How does a protein grip a patch of greasy helix with polar and positively charged side chains around it? Nonpolar surface has to be shielded from water, while any polar group that gets covered needs a new partner. This is the problem posed by our target, a polyketide cyclase from Bacteroidota, and the binder facing it is a nanobody. All structures and outcomes here come from computation, and none from experiment.

The target sequence: MTTFPQTKIIMTIDAPIESAFNYIVPVELPHIFKKHKNLPAIIKTDEKEKWFKAGLTRTVYFEDGSTSKETLLTVVPHTSFSYRIEDFTSQLRFLAKRIEGDWIFTDLGNEQTKIEWTYKIVPKSFFARGAINLFLLKNINGLLKNALTILKTDLEKADERKGSR

The starting nanobody: QVQLVESGGGLVQPGGSLRLSCAASGFTIRDAWMTWVRQAPGKGPEWIADIVMGFVVIRDDSTKGRFTISRDNAKNTLYLQMTSLKPEDTALYYCTAVVFPDDEDEEDEPYRGPGTQVTVSS

Co-folded model of the target and the binder:
Amino acid sequence: MTTFPQTKIIMTIDAPIESAFNYIVPVELPHIFKKHKNLPAIIKTDEKEKWFKAGLTRTVYFEDGSTSKETLLTVVPHTSFSYRIEDFTSQLRFLAKRIEGDWIFTDLGNEQTKIEWTYKIVPKSFFARGAINLFLLKNINGLLKNALTILKTDLEKADERKGSR
Amino acid sequence: QVQLVESGGGLVQPGGSLRLSCAASGFTIRDAWMTWVRQAPGKGPEWIADIVMGFVVIRDDSTKGRFTISRDNAKNTLYLQMTSLKPEDTALYYCTAVVFPDDEDEEDEPYRGPGTQVTVSS
């Protein structure tokens, strides 16, 4: 049992890698994280500066009144970024120590970008690992897919305006 | 002290319905992994369904569509609604809980109740 429960979304976006990266890293979380089944929507965050520098932290507020703390761990321009989510006040606090997220951007040429988004959940215990694998990961995967689809739509609209000028 | 007490079992005719209850005390079922299990004489346990964080998983295909797991967080009670009962549903029905401690240094503890007998017979 050396691998944490995790899920991964891969998507190609018809936008240049610089545009995709610079849009996605500081994106407003309520715009992309809508309610999905029993997973609550994000309603606000409280970062004090643009979310684009390693070491920044913010509180994430959910529609059910719960919160979590996010730390931006690494930012490698136009290449990758990673983050950690912890200090859950929801029921997730009983199952997970933290969530570790990783985004990888690959330039495919022809103004296309491949995005790989990995979401790892570090369980608190053996039974928590079972609960995460059995109940949570599939729903998280759906949530991430919805978020990335919104981002793809946003970026492809913006790129169309630039490309048709 | 953690306690689980089932009720609502009894004798019922084929095609009938029963609603089982599992009253919990000593912990909040909203935050636990709750499961219904049944065991017929001379057989091993059969996991019916689970609920955790509001997500439901149906484990037993033979009861799918006939049995529904639910909970009432305000009453701290888990339910199993049973319909279209068959003689092969005859078993001792019990609930289990995995209680997750808030303190990371404490271990998860599984618990089960004594069960309630369901007998489906004409």
């Amino acid at each position: 049992m050396t691998t944490f429960p995790q899920t991964k979304i891969i998507m190609t976006i018809d936008a240049p890698i610089e545009s995709a990266f610079n849009y996605i890293v500081p994106v407003e979380l309520p715009h992309i994280f809508k309610k999905h089944k029993n997973l609550p929507a994000i309603i606000k965050t409280d970062e004090k500066e643009k979310w684009f520098k390693a070491g920044l932290t913010r509180t994430v507020y959910f529609e059910d009144g719960s919160t979590s703390k996010e730390t931006l761990l690494t930012v490698v321009p136009h290449t990758s970024f990673s983050y950690r989510i912890e200090d859950f006040t929801s029921q997730l606090r009983f199952l997970a120590k933290r969530i570790e997220g990783d985004w990888i951007f690959t330039d495919l040429g022809n103004e296309q970008t491949k995005i790989e988004w990995t979401y790892k959940i570090v369980p608190k215990s053996f039974f928590a690992r079972g609960a995460i694998n059995l109940f949570l990961l599939k729903n998280i995967n759906g949530l991430l897919k919805n978020a990335l689809t919104i981002l793809k739509t946003d970026l492809e609209k913006a790129d169309e305006r630039k490309g048709s000028r | 002290q953690v306690q689980l007490v089932e009720s609502g079992g009894g004798l019922v005719q084929p095609g009938g319905s029963l609603r089982l209850s599992c009253a919990a005390s000593g912990f909040t079922i909203r935050d636990a992994w709750m499961t219904w299990v049944r065991q017929a004489p001379g057989k091993g346990p059969e996991w019916i369904a689970d609920i955790v964080m509001g997500f439901v998983v149906i484990r037993d295909d033979s009861t799918k569509g006939r049995f529904t797991i639910s909970r009432d967080n305000a009453k701290n009670t888990l339910y199993l609604q049973m319909t279209s009962l068959k003689p092969e549903d005859t078993a001792l029905y019990y609930c289990t809980a995995v209680v997750f401690p808030d303190d990371e240094d404490e271990e998860d503890e599984p618990y089960r109740g004594p069960g309630t007998q369901v007998t489906v017979s004409s």

Numbering runs sequentially along each chain and follows no antibody scheme. The target presents Phe94 and Leu95 on one helical stretch and Phe127, Ala131, Leu134 and Phe135 on another, with Asn38, Gln91, Arg93 and Lys124 nearby. The nanobody meets them with its three binding loops, CDR1, CDR2 and CDR3. Each variant makes a substitution in the parent sequence, meaning the best design so far, and is compared with it.

What happens when we change proline 110 to valine in CDR3?

Prediction: Computed binding goes up. The proline has no lasting contact with the target, whereas the valine rests against the target's Phe127. Covering more of that aromatic ring probably explains the gain, which comes even though the binder's Arg30 loses a backbone hydrogen bond to the target's Gln91. Val110 is carried forward in the parent sequence.

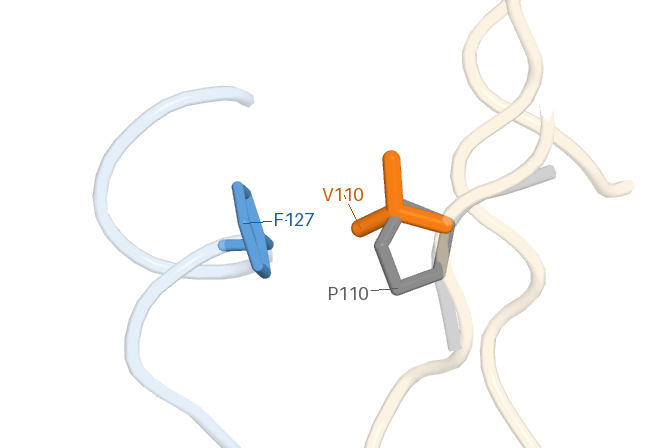
Proline 110 to valine beside target Phe127, with the old side chain gray, the new one orange and the target blue. The close-ups each come from a single predicted structure, whose polar contacts are dashed; the text counts only contacts that most of the models share.

In CDR2, what comes of changing phenylalanine 55 to leucine?

Prediction: The modelled interface deteriorates. The phenylalanine spans the target's Asn38, Leu39, Phe135 and Asn139, bridging a loop and a helix. Leucine keeps only Asn38 and Phe135. Both side chains are hydrophobic, so the reach and broad face of the ring seem to be what matters. Phe55 stays.

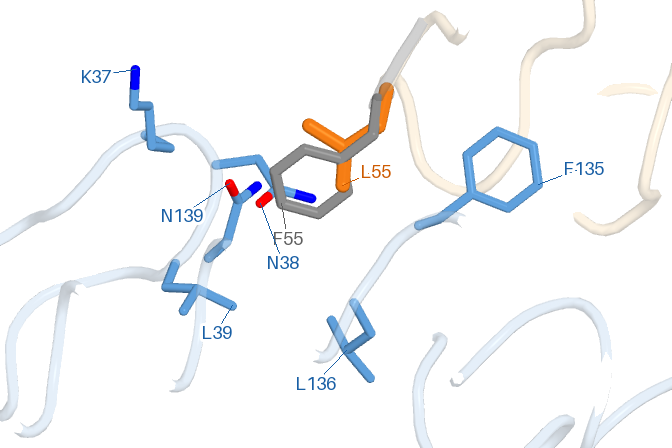
Phenylalanine 55 to leucine among target residues including Asn38, Leu39, Phe135 and Asn139.

And if, in the same loop, we change methionine 53 to phenylalanine?

Prediction: Computed binding is about the same. Methionine lies against the target's Gln91, Leu92 and Leu95, and the ring trades Leu92 for Phe94. Elsewhere, the binder's Arg30 and Asp31 gain hydrogen bonds to Gln91, and its Phe55 reaches the target's Leu136. Added contacts need not amount to a net gain, and Met53 is kept.

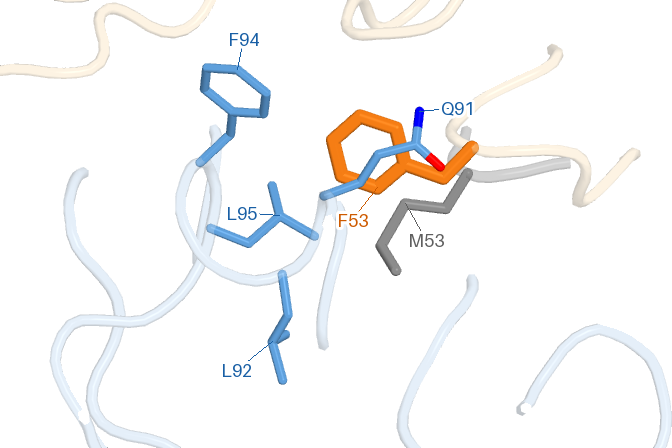
Methionine 53 to phenylalanine with target Gln91, Leu92, Phe94 and Leu95.

What does a charge reversal in CDR1, arginine 30 to glutamate, do?

Prediction: The modelled interface holds level. The arginine leans on the target's Gln91. Glutamate makes a backbone hydrogen bond to that residue, and the binder's Asp31 also gains a hydrogen bond to it. Neither side chain at position 30 forms a salt bridge, which may be why the sign of the charge matters so little. The parent sequence stands.

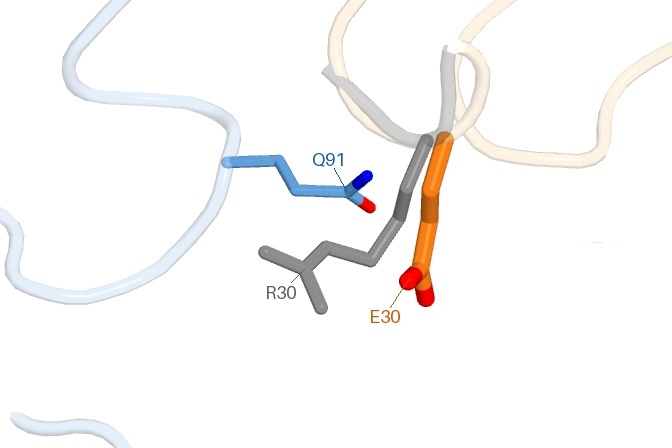
Arginine 30 to glutamate next to target Gln91.

How does the design respond to changing proline 101 to alanine in CDR3?

Prediction: Computed binding hardly moves. The proline only grazes the target's Phe94, and alanine brushes Phe94 and Lys124 just as lightly. The salt bridge between the binder's Asp102 and the target's Arg93 disappears, suggesting that neither this charge pair nor the proline's rigidity is essential. The substitution is not adopted.

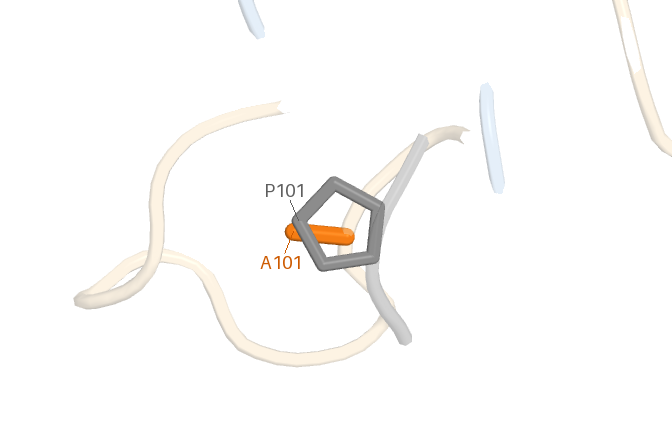
Proline 101 to alanine, with no target residue close enough to be drawn.

What follows from trimming valine 57 to alanine in CDR2?

Prediction: The variant is expected to bind about as well as the parent sequence. Valine touches the target's Phe135, and the smaller alanine still does. Several other binder side chains surround that ring, so the valine's extra methyl groups may be dispensable. With nothing gained, Val57 remains.

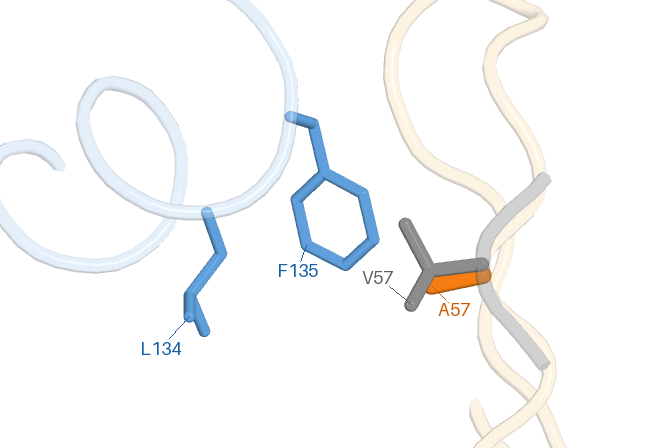
Valine 57 to alanine near target Leu134 and Phe135.

What if we change methionine 53 to leucine, a branched side chain of similar size?

Prediction: There is no appreciable change in computed binding. Leucine holds on to the target's Gln91 and Leu95 but lets go of Leu92. Phenylalanine also gives up Leu92 without a net cost, so this position appears to accept large nonpolar side chains of different shapes. The parent sequence keeps methionine.

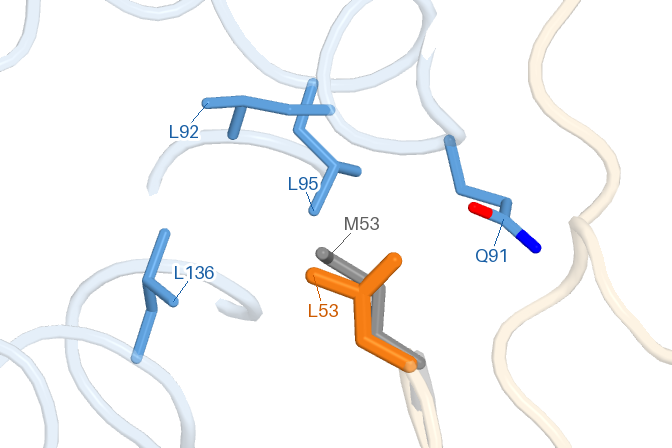
Methionine 53 to leucine with target Gln91, Leu92, Leu95 and Leu136.

In CDR1, what is the effect of exchanging one aromatic residue for another, tryptophan 33 to histidine?

Prediction: Computed binding goes down sharply. Tryptophan lies along the target's helix, touching Phe127, Gly130, Ala131, Leu134 and Phe135. Small residues such as glycine and alanine leave room between bulky neighbours for a broad ring. The histidine variant cannot be placed reliably on the target, so its contacts are unknown, but its smaller, more polar ring is presumably a poor substitute. Trp33 stays.

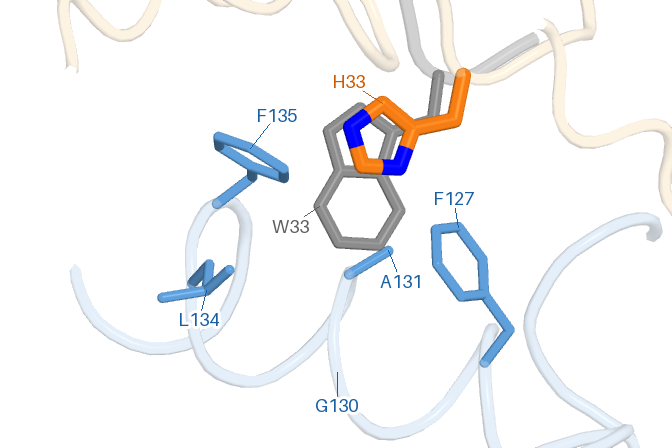
Tryptophan 33 to histidine with target Phe127, Gly130, Ala131, Leu134 and Phe135.

What does lengthening an acid in CDR2, aspartate 50 to glutamate, bring?

Prediction: This variant is predicted to bind more weakly. Either acid touches the target's Phe135, and the binder's Val52 even gains contact with the target's Ala131, so the contacts do not explain the loss. One possibility is that the longer side chain puts its charge in a less comfortable place beside nonpolar surface. Asp50 is retained.

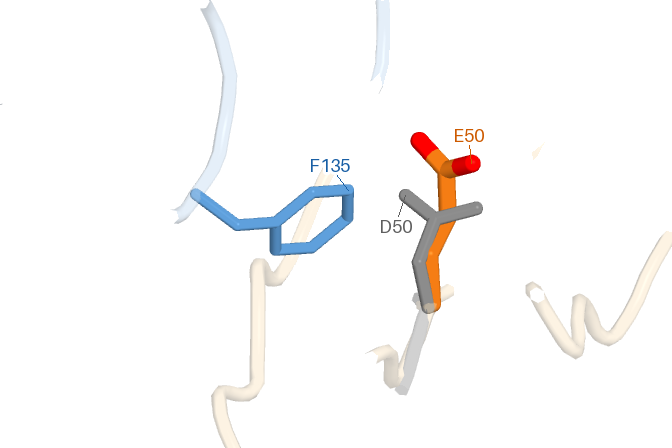
Aspartate 50 to glutamate beside target Phe135.

Suppose we change aspartate 31 to leucine in CDR1: what then?

Prediction: The modelled interface deteriorates. Aspartate sits against the target's Phe94, and leucine keeps that contact while adding Gln91. On contacts alone, we would not expect a loss. Aspartate can hydrogen bond to Gln91, as some earlier variants show, and may simply suit this partly polar spot better. The parent sequence keeps Asp31.

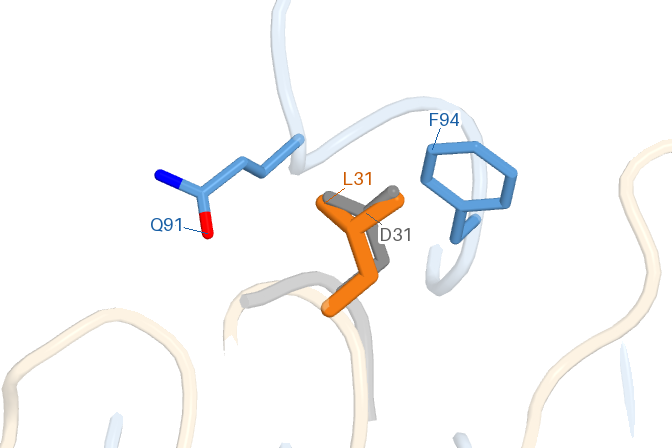
Aspartate 31 to leucine with target Gln91 and Phe94.

How does the same exchange fare in CDR3, as aspartate 102 to leucine?

Prediction: Computed binding stays roughly where it is. Aspartate forms a salt bridge with the target's Arg93 and touches Phe94. Leucine lies against both and makes a backbone hydrogen bond to the target's Lys124, while the binder's Arg30 ends up near the like charge of Arg93. Gains and losses plausibly cancel, and the substitution is set aside.

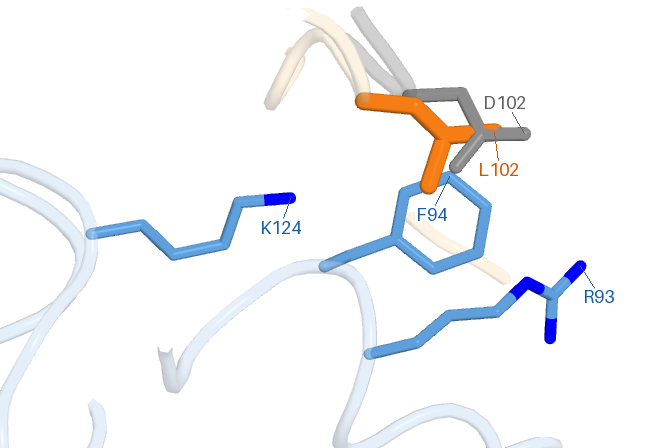
Aspartate 102 to leucine among target Arg93, Phe94 and Lys124.

What should we expect from valine 98 to lysine, near the start of CDR3?

Prediction: The variant is predicted to bind far more weakly. Both side chains contact the target's Phe127, and the binder's Asp108 gains a hydrogen bond to that residue's backbone. The likely trouble is a cost that contacts do not reveal: lysine brings extra length and a charge that needs water into a nonpolar contact. Val98 stays.

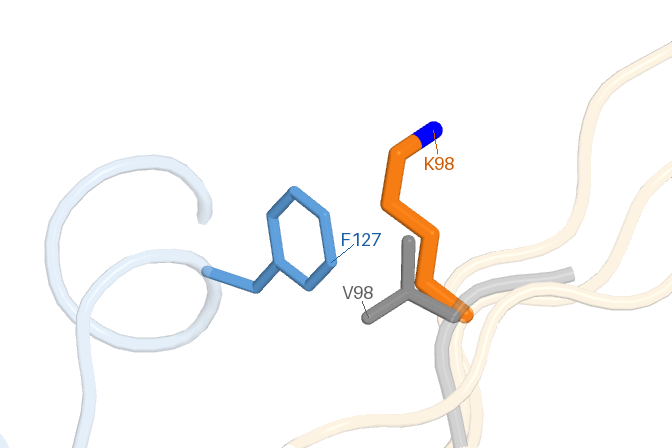
Valine 98 to lysine beside target Phe127.

Back in CDR2, where does changing methionine 53 to valine lead?

Prediction: Computed binding goes down. Valine keeps the target's Gln91 and makes a backbone hydrogen bond to Asn38, but reaches neither Leu92 nor Leu95. The binder's Phe55 also shifts from the target's Leu39 to Leu136, and its Asp102 gains a backbone hydrogen bond to the target's Lys124. Since leucine and phenylalanine are tolerated here, valine is probably too short, or branches too near the backbone. Met53 remains.

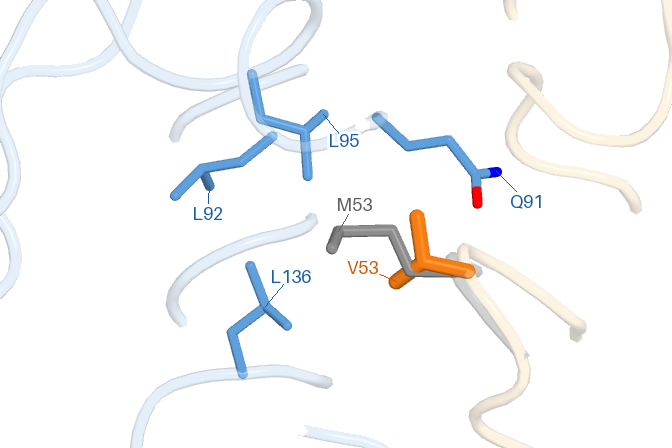
Methionine 53 to valine with target Gln91, Leu92, Leu95 and Leu136.

What about tryptophan 33 to methionine, which puts a flexible nonpolar chain in place of the ring?

Prediction: The modelled interface deteriorates. Methionine still touches the target's Ala131 and Phe135 but loses Phe127, Gly130 and Leu134. The setback is smaller than with histidine, which suggests that a long greasy chain does part of the job, though it lacks the breadth of the indole. Tryptophan is kept.

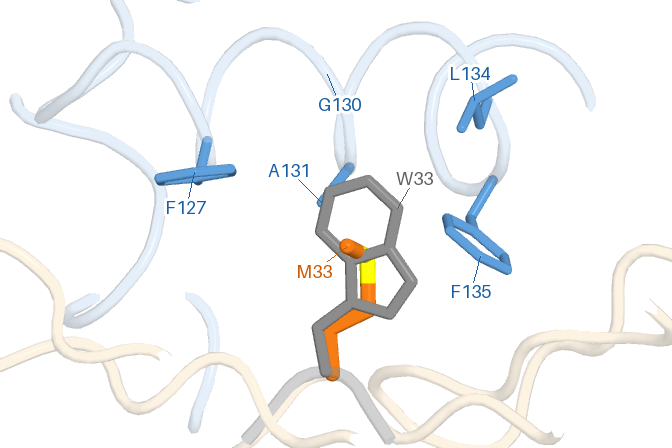
Tryptophan 33 to methionine along target Phe127, Gly130, Ala131, Leu134 and Phe135.

What results from changing glutamate 107 to proline in CDR3?

Prediction: Computed binding is essentially unchanged. Neither residue stays in contact with the target. Proline removes a charge and restricts the backbone, but the loop apparently accommodates both changes at this position. Glu107 is left in place.

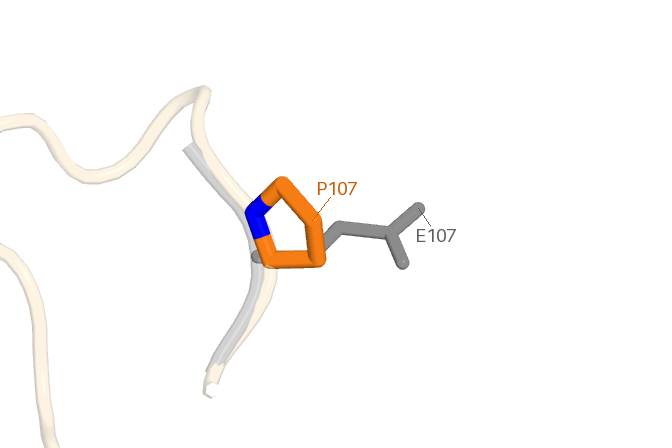
Glutamate 107 to proline, with no target residue near enough to appear.

What difference does one more carbon make in CDR2, with valine 52 to leucine?

Prediction: The modelled interface improves. Both residues contact the target's Phe135, so the visible changes lie elsewhere. The binder's Arg30 and Asp31 gain hydrogen bonds to the target's Gln91, its Phe55 reaches the target's Leu136, and its Met53 leaves the target's Leu95. The same gains accompany phenylalanine at position 53 without benefit, so a snugger fit of leucine against Phe135 may be the better explanation. Leu52 joins Val110 in the parent sequence.

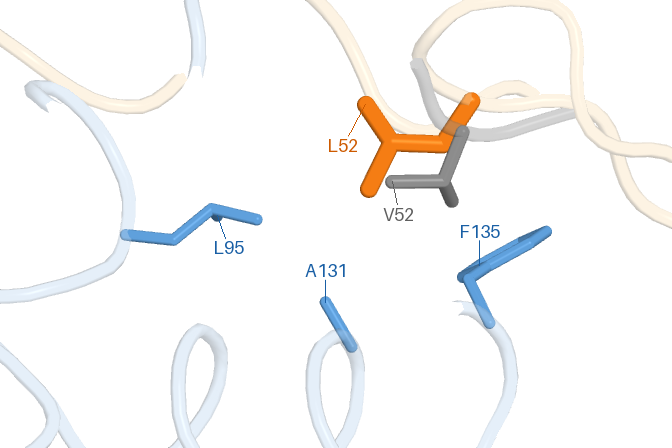
Valine 52 to leucine with target Leu95, Ala131 and Phe135.

How does this new parent sequence respond to changing tryptophan 33 to threonine?

Prediction: Computed binding goes down steeply. The small, polar threonine touches only the target's Phe135, giving up the tryptophan's contacts with Phe127, Gly130, Ala131 and Leu134. Taken with histidine and methionine, this suggests that both size and nonpolar character count here. Trp33 is retained.

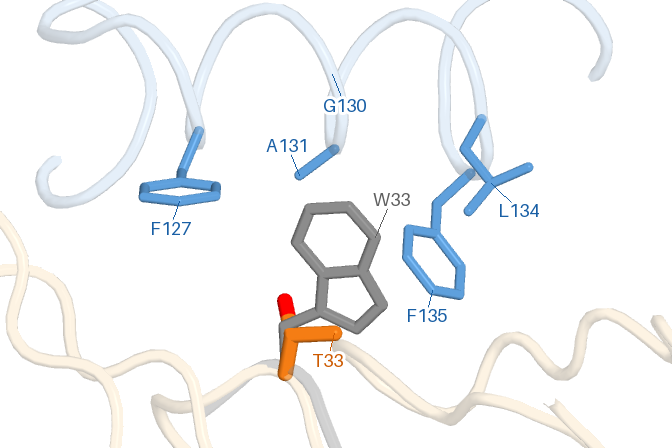
Tryptophan 33 to threonine with target Phe127, Gly130, Ala131, Leu134 and Phe135.

With Leu52 in place, what does arginine 30 to glutamate do?

Prediction: The modelled interface is again much the same. Both residues hydrogen bond to the target's Gln91 through their backbone, an interaction that need not depend on the side chain's charge. Arg30 stays.

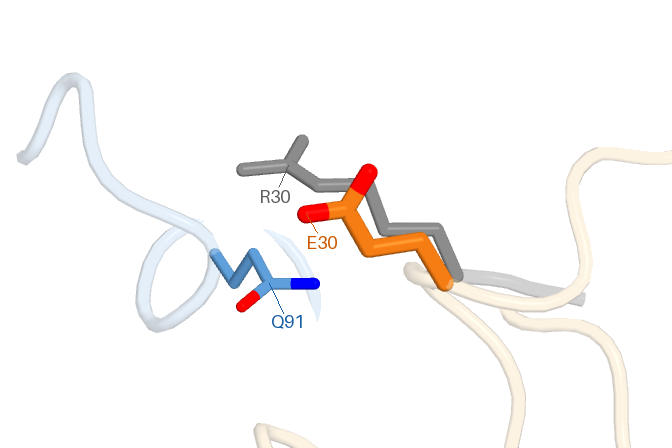
Arginine 30 to glutamate beside target Gln91.

The best design overall combines proline 110 to valine with valine 52 to leucine, and is predicted to bind far more tightly than the starting nanobody. Its interface is modelled with confidence.

The final sequence: QVQLVESGGGLVQPGGSLRLSCAASGFTIRDAWMTWVRQAPGKGPEWIADILMGFVVIRDDSTKGRFTISRDNAKNTLYLQMTSLKPEDTALYYCTAVVFPDDEDEEDEVYRGPGTQVTVSS

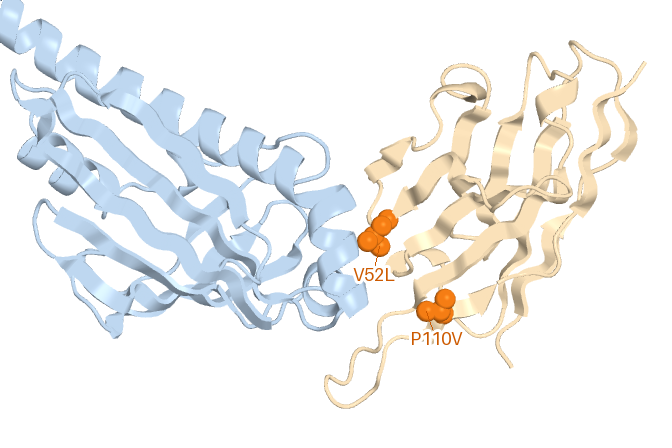
The whole final complex, with the target pale blue, the binder pale orange and the substituted side chains Leu52 and Val110 as orange spheres.

So what does this target want from a binder? The predictions favor close nonpolar cover for its Phe127 and Phe135. On the binder, that means tryptophan at 33 spanning both rings, valines at 98 and 110 against Phe127, leucine at 52 against Phe135, and phenylalanine at 55 bridging Phe135 and the target's Asn38 loop. Position 53 needs a nonpolar side chain longer than valine. The binder's Phe100 touches both helical stretches, though no variant tests it.

The predictions also favor keeping the aspartates at binder positions 31 and 50, while positions 30, 57, 101, 102 and 107 tolerate the substitutions tried. They argue against shrinking the rings at 33 and 55, putting lysine at 98, or assuming that an added contact always makes a better interface.